# Tuning a nanobody against isochorismatase

The target is an isochorismatase from Actinomycetes, possibly a single domain.

Target sequence: MTSALILIDLMPRIIALPLAPHSGDEVLARCRELAQSFRASGQPVVLVRVERPNVAEQPPGSDFADDLVHGGDVVVVKRTIGAFYGTDLDEQLCKLGVDTLVIAGLVTTMGVESTARAAADYGYQLEFVADAMSGLAADEHEFTVERIFPRFGKVRNSADYS

Starting nanobody, numbered sequentially: EVQLVESGGGVVQPGRSLRLSCAASGFTFSDDYMHWVRQAPGKGLEWIGNIWPDGDLKYNPSLKSLVTISRDDSTNTLYLQMNSLRAEDTAIYYCAKDANPSDKDEPPDIMAYWGKGTLVTVSS

Structure prediction before any mutation:
Amino acid sequence: MTSALILIDLMPRIIALPLAPHSGDEVLARCRELAQSFRASGQPVVLVRVERPNVAEQPPGSDFADDLVHGGDVVVVKRTIGAFYGTDLDEQLCKLGVDTLVIAGLVTTMGVESTARAAADYGYQLEFVADAMSGLAADEHEFTVERIFPRFGKVRNSADYS
Amino acid sequence: EVQLVESGGGVVQPGRSLRLSCAASGFTFSDDYMHWVRQAPGKGLEWIGNIWPDGDLKYNPSLKSLVTISRDDSTNTLYLQMNSLRAEDTAIYYCAKDANPSDKDEPPDIMAYWGKGTLVTVSS
């Protein structure tokens, strides 16, 4: 029984958005702390970024934020809204014996929610780190965290993982 | 094919104003909202604001008093008016748009299309 941390799209072009209620930099800082805690306890850290398909160059800010990926981390590159569709994420989680996903990152109502809904269909136990996420509008984030995510798993805060 | 070309950059003195343009092609400009983003030397990306098809605007609160975004749908051109420029406004300025389902088999993505940028240097 293993929990893995799933960090969605901590990329400069997304971090720079006018996110609410938490800024991209606040989310990034909390996600770095979560990743440190998971690595220190020997739990997998999965980092997801999105790419445009079929282009020679990705847009500016498409790499992970500086010093986010460490040795031993799993990297997943998605080309859709959610992290499971068309990727090896489920296969990698299965190889690691993961049954519980701790989900954080950007943005709450897009890549985070899409990934969560797919994960529920795969049968994973889900935990949502609400203060390590943010949305395109505060009310959209708050609705999702308060009304949607509790239907799929437990809503937590980053302090719960220290 | 989506193309975004910024222009209007250059060297300006502090306190002066400058208007940047972004010429757009390869999509229905009047249907999409557009972003302005900048990157100062040695700094991260900074979102400036966006403008919706109906003219609604959202600005980065820290820049709101310094900039005005507008669009001209008849010429497919996005504008950034910058006033009272300061040395810290030295940056490469980019226009950007999201990918959405109407964009030729592209899945949705935030700020997926960018121009090459135009350099603004604020210097005495």

All structures and changes in binding here are computed, not measured.

## 1. Pro107Asp/Ile110Tyr/Met111Gln/Tyr113Glu

In the binder's CDR3 loop, Pro107 rests on target Pro53 and Thr80, Ile110 and Met111 cover target Leu17, and Tyr113 hydrogen-bonds to target Arg52. Tighter or looser binding after these mutations?

Far looser, in the prediction, with no reliable bound arrangement. Losing nonpolar contact may contribute, but no single mutation can be blamed.

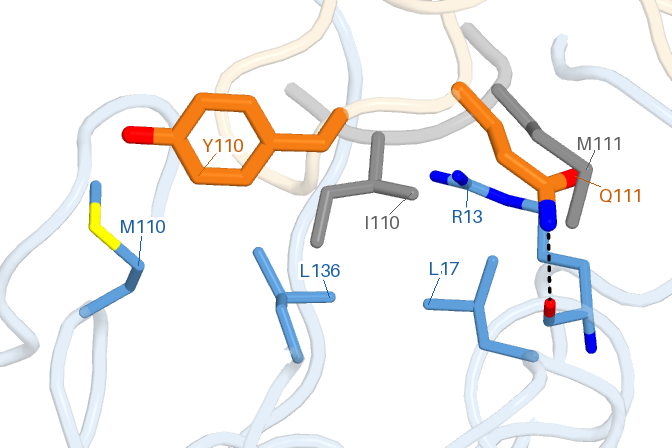
Ile110Tyr/Met111Gln, with old side chains gray and new ones orange, near target Arg13, Leu17 and Leu136 in blue. The close-ups each come from a single predicted structure, whose polar contacts are dashed; the text follows the consensus of the predictions, so the two can differ.

## 2. Glu106Gln/Asp109Thr

Binder Glu106 and Asp109 form salt bridges with target Arg52 and Arg13, respectively. How does this candidate compare with the baseline?

It is predicted to bind about equally and is not kept. Gln106 hydrogen-bonds to target Arg52 and the Pro53 backbone, while Thr109 grazes target Val50. The hydrogen bonds and new framework contacts may offset the lost bridges.

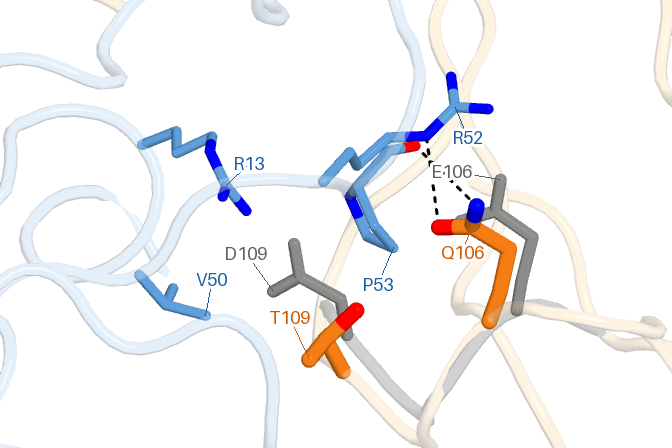
Glu106Gln/Asp109Thr with target Arg13, Val50, Arg52 and Pro53.

## 3. Lys58Thr/Pro107Leu

Lys58, in CDR2, lies against target Pro18, and Pro107 against target Pro53 and Thr80. What happens if both change?

Predicted binding decreases. Thr58 loses its contact, while Leu107 trades target Pro53 for a backbone hydrogen bond to Arg52. Lost packing or a floppier loop could be responsible.

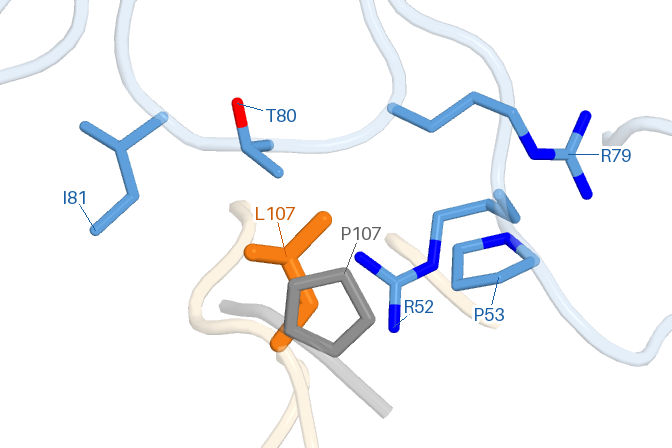
Pro107Leu with target Arg52, Pro53 and Thr80.

## 4. Asp109Asn/Ala112Arg

Binder Asp109 pairs with target Arg13, and Ala112 touches target Arg52. Gain, loss or no change?

A large predicted loss. Asn109 makes no lasting contact, and Arg112 puts a positive charge beside target Arg52. Repulsion probably compounds the missing salt bridge, despite a new backbone hydrogen bond.

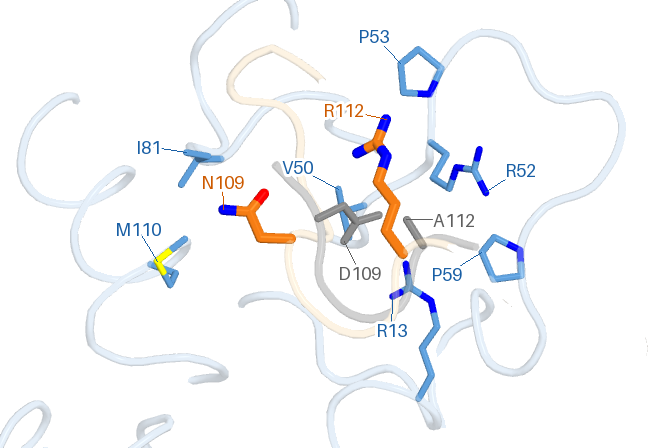
Asp109Asn/Ala112Arg with target Arg13, Val50 and Arg52.

## 5. Asp56Ser/Ile110Pro

Binder Asp56 has no stable contact. Ile110 touches target Leu17 and Leu136 and makes a backbone hydrogen bond to target Arg13. Tighter or looser?

Tighter, by prediction, and this becomes the baseline. Pro110 keeps all but the Leu136 contact, and Ser56 stays unengaged. Proline may stiffen the loop in a useful shape, though either mutation could matter.

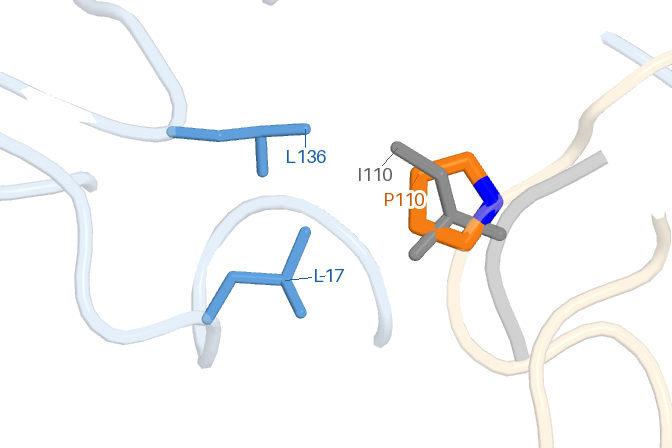
Ile110Pro with target Leu17 and Leu136.

## 6. Asp109Asn/Met111Asp

Binder Asp109 pairs with target Arg13, while Met111 leans on target Arg13 and Leu17. How does this candidate bind?

Far more weakly than the baseline, the prediction says, and no dependable complex emerges. Removing a salt bridge while placing a charge against leucine is plausibly costly.

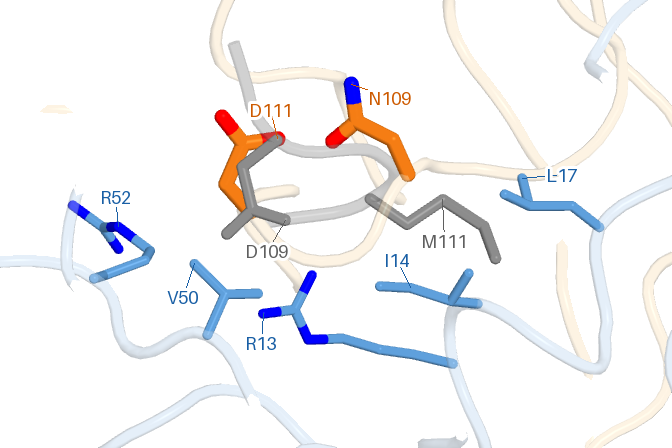
Asp109Asn/Met111Asp laid onto the earlier design's pose, with target Arg13 and Leu17.

## 7. Asp105Ala/Glu106Tyr/Asp109Asn/Pro110Tyr

Binder Asp105 grazes target Pro53, Glu106 and Asp109 pair with the target arginines, and Pro110 meets target Leu17. What happens when all four change?

Computed binding decreases. Tyr110 spreads across target Ile14, Leu17, Val107 and Leu136, Tyr106 meets target Thr80, and Asn109 hydrogen-bonds to target Arg13. The added packing apparently cannot make up for losing the acids and the proline.

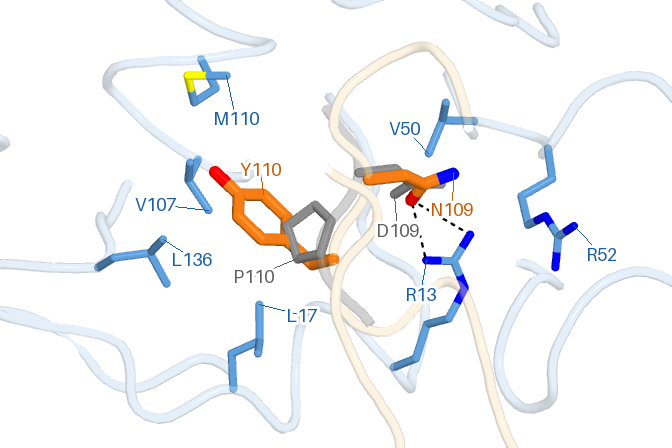
Asp109Asn/Pro110Tyr with target Arg13, Leu17, Val107 and Leu136.

## 8. Asp32Tyr/Lys58Gln

Asp32, in CDR1, makes no lasting contact, and Lys58 now only brushes target Pro18. Gain, loss or no change?

A predicted loss. Tyr32 and Gln58 behave much like the residues they replace, so the contacts do not explain it.

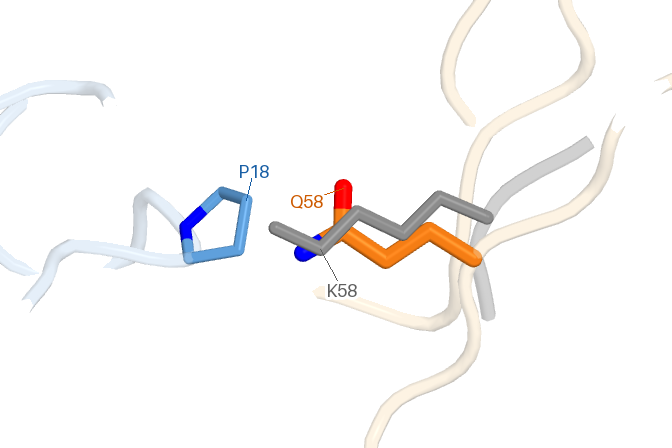
Lys58Gln with target Pro18.

## 9. Phe29Ile/Glu106Asp

Phe29, in CDR1, has no regular partner on the target, while Glu106 pairs with target Arg52 and touches Pro53. Tighter or looser?

Tighter, as modelled, and both mutations carry forward. Asp106 keeps the salt bridge, and target Arg52 gains another from binder Asp109, plus a backbone hydrogen bond with Pro107. The shorter acid may draw the loop closer, although Ile29, still unengaged, could help indirectly.

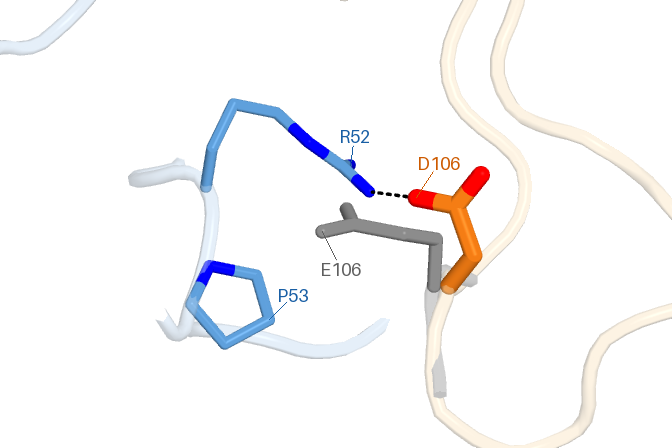
Glu106Asp with target Arg52 and Pro53.

## 10. Lys58Gln/Asn100Ser

Binder Lys58 skims target Pro18 and Leu136, and Asn100, in CDR3, has no stable contact. How does this candidate compare?

It is expected to bind much like the baseline, which stays. Gln58 settles against target Pro18, apparently to little effect, and Ser100 finds no partner.

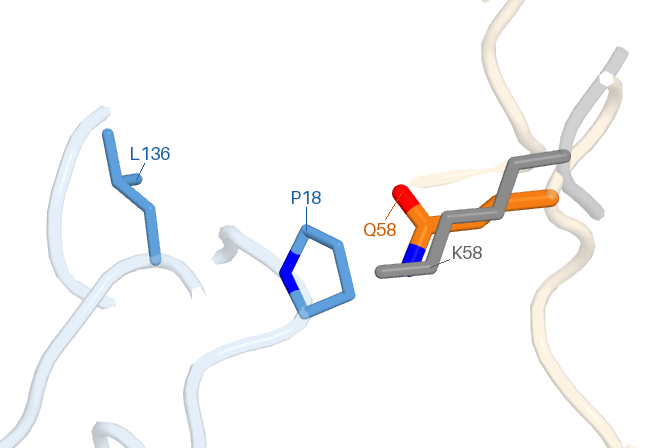
Lys58Gln with target Pro18 and Leu136.

## 11. Lys58Ala/Ala99Ser/Pro107Val/Pro108Gln

Binder Lys58 and Ala99 make only glancing contacts. Pro107 engages target Arg52, Pro53 and Thr80, and Pro108 sits on target Ile81. What do these mutations do to binding?

Predicted binding falls. Val107 touches target Val50, Arg79 and Thr80 but lacks the backbone bond to Arg52, while Gln108 meets target Ile81 and Met110. The glancing contacts vanish, and replacing both prolines may loosen the loop.

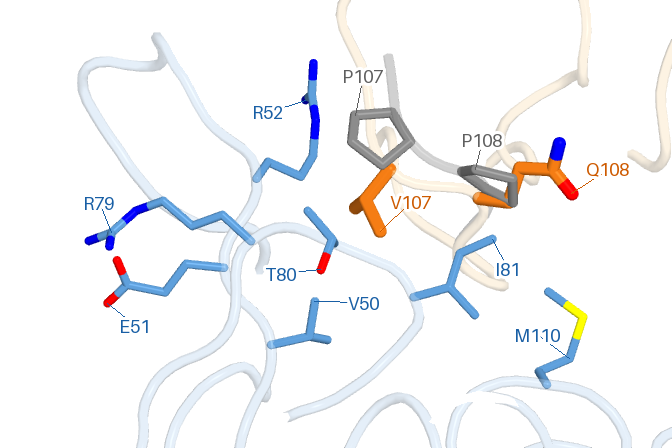
Pro107Val/Pro108Gln with target Val50, Arg79, Thr80 and Ile81.

## 12. Ala99Val/Asp106Ser

Target Arg52 lightly touches binder Ala99 and forms a salt bridge with Asp106. Gain, loss or no change?

A computed loss. Val99 loses touch, Ser106 only grazes the arginine, and binder Pro107 and Asp109 lose their bonds to it too. Asp106 may have been organizing this network.

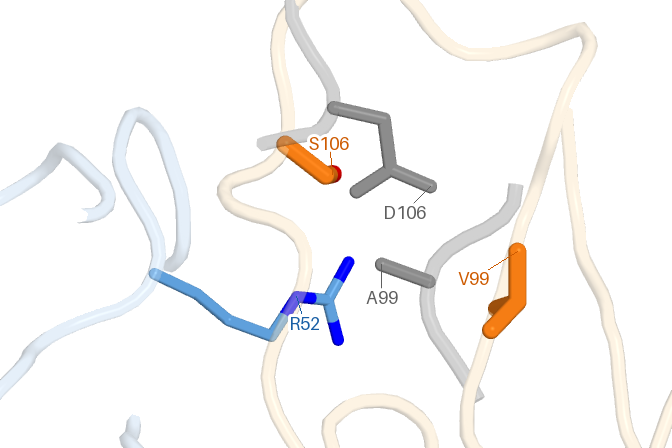
Ala99Val/Asp106Ser with target Arg52.

## 13. Trp52Lys/Lys58Gln/Asn100Ser/Pro101Ala

Among these CDR2 and CDR3 residues, only Lys58 reaches the target, skimming its Pro18 and Leu136. Tighter or looser?

Tighter, in the prediction, giving a new baseline. Gln58 rests on target Pro18, and the other three remain unengaged. Lys58Gln/Asn100Ser alone makes little difference, which points to Trp52Lys, Pro101Ala or the combination. The effect may be indirect, as several CDR3 contacts shift.

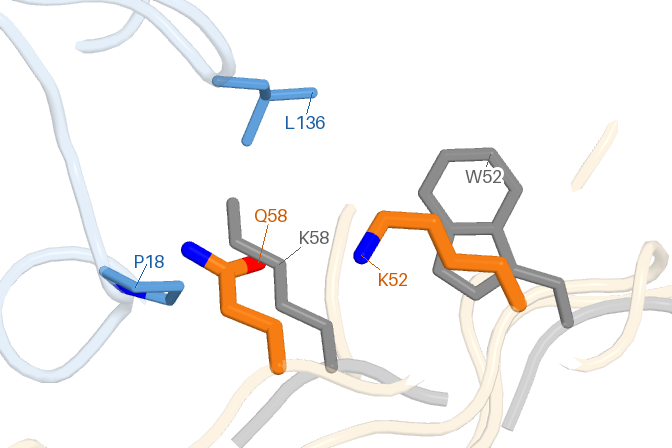
Trp52Lys/Lys58Gln with target Pro18 and Leu136.

## 14. Asp105Ser/Asp109Arg

Binder Asp105 brushes target Pro53, and Asp109 pairs with target Arg13. How does this candidate fare against the baseline?

It is predicted to bind far more weakly. Ser105 keeps the light contact, but Arg109 sits close to target Arg13 and Arg52, probably turning attraction into repulsion.

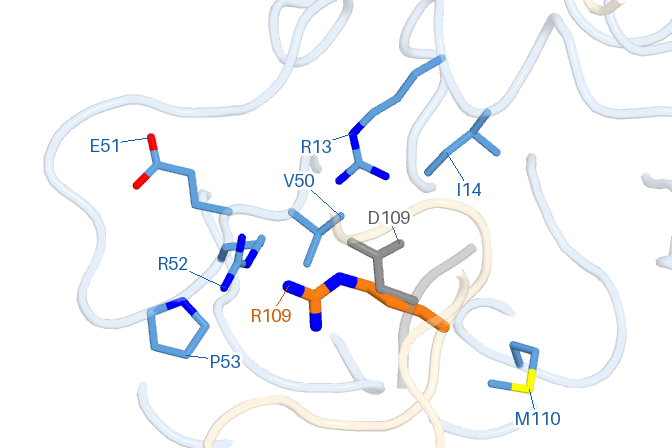
Asp109Arg with target Arg13, Val50 and Arg52.

## 15. Pro110Ile/Ala112Val

Binder Pro110 lies against target Leu17 and Met110, and Ala112 against target Arg52. What happens with larger side chains here?

Modelled binding decreases. Ile110 swaps target Met110 for Leu136, and Val112 still touches target Arg52. Together with candidate 5, this suggests proline's rigidity helps, though valine's bulk may also cost something.

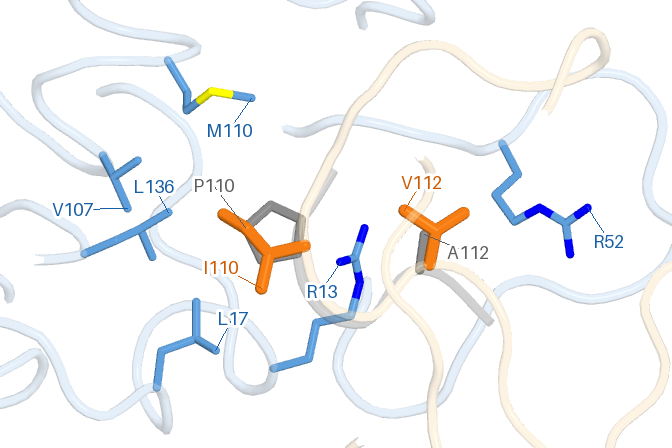
Pro110Ile/Ala112Val with target Leu17, Arg52, Met110 and Leu136.

## What this target wants

Candidate 13 is the best overall, with a confidently modelled interface and far better predicted binding than the start. It carries Phe29Ile/Trp52Lys/Asp56Ser/Lys58Gln/Asn100Ser/Pro101Ala/Glu106Asp/Ile110Pro.

Final sequence: EVQLVESGGGVVQPGRSLRLSCAASGFTISDDYMHWVRQAPGKGLEWIGNIKPDGSLQYNPSLKSLVTISRDDSTNTLYLQMNSLRAEDTAIYYCAKDASASDKDDPPDPMAYWGKGTLVTVSS

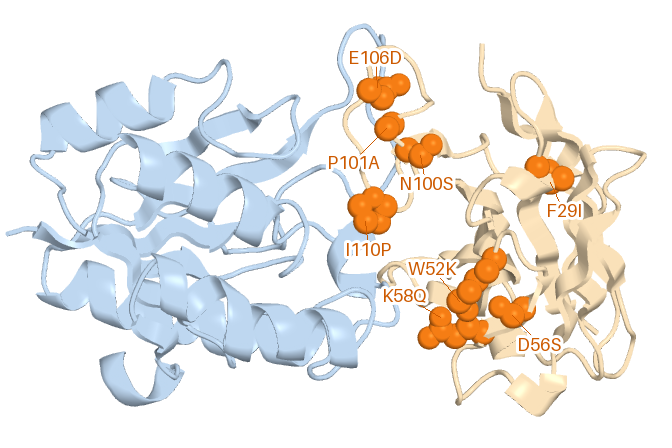
The final complex, with the target pale blue, the binder pale orange and changed side chains as orange spheres.

The predictions favor an acidic, proline-rich CDR3. Binder Asp106 and Asp109 pair with target Arg52 and Arg13, although neutral Gln106 and Thr109 are tolerated together. Prolines suit binder positions 107 and 108, against target Arg79, Thr80 and Ile81. Nonpolar Pro110 and Met111 cover target Leu17 and make backbone hydrogen bonds to target Arg13, while small Ala112 and aromatic Tyr113 lie against target Arg52.

Outside that loop, binder Leu45, Trp47, Gln58, Tyr94 and Trp114 supply mostly nonpolar contact with target Pro12, Pro18, Pro59 and Pro60.

The predictions disfavor arginine at binder position 109 or 112, polar or charged replacements for Met111, and removing the interface prolines. Every candidate combines mutations, so each of these preferences remains an inference.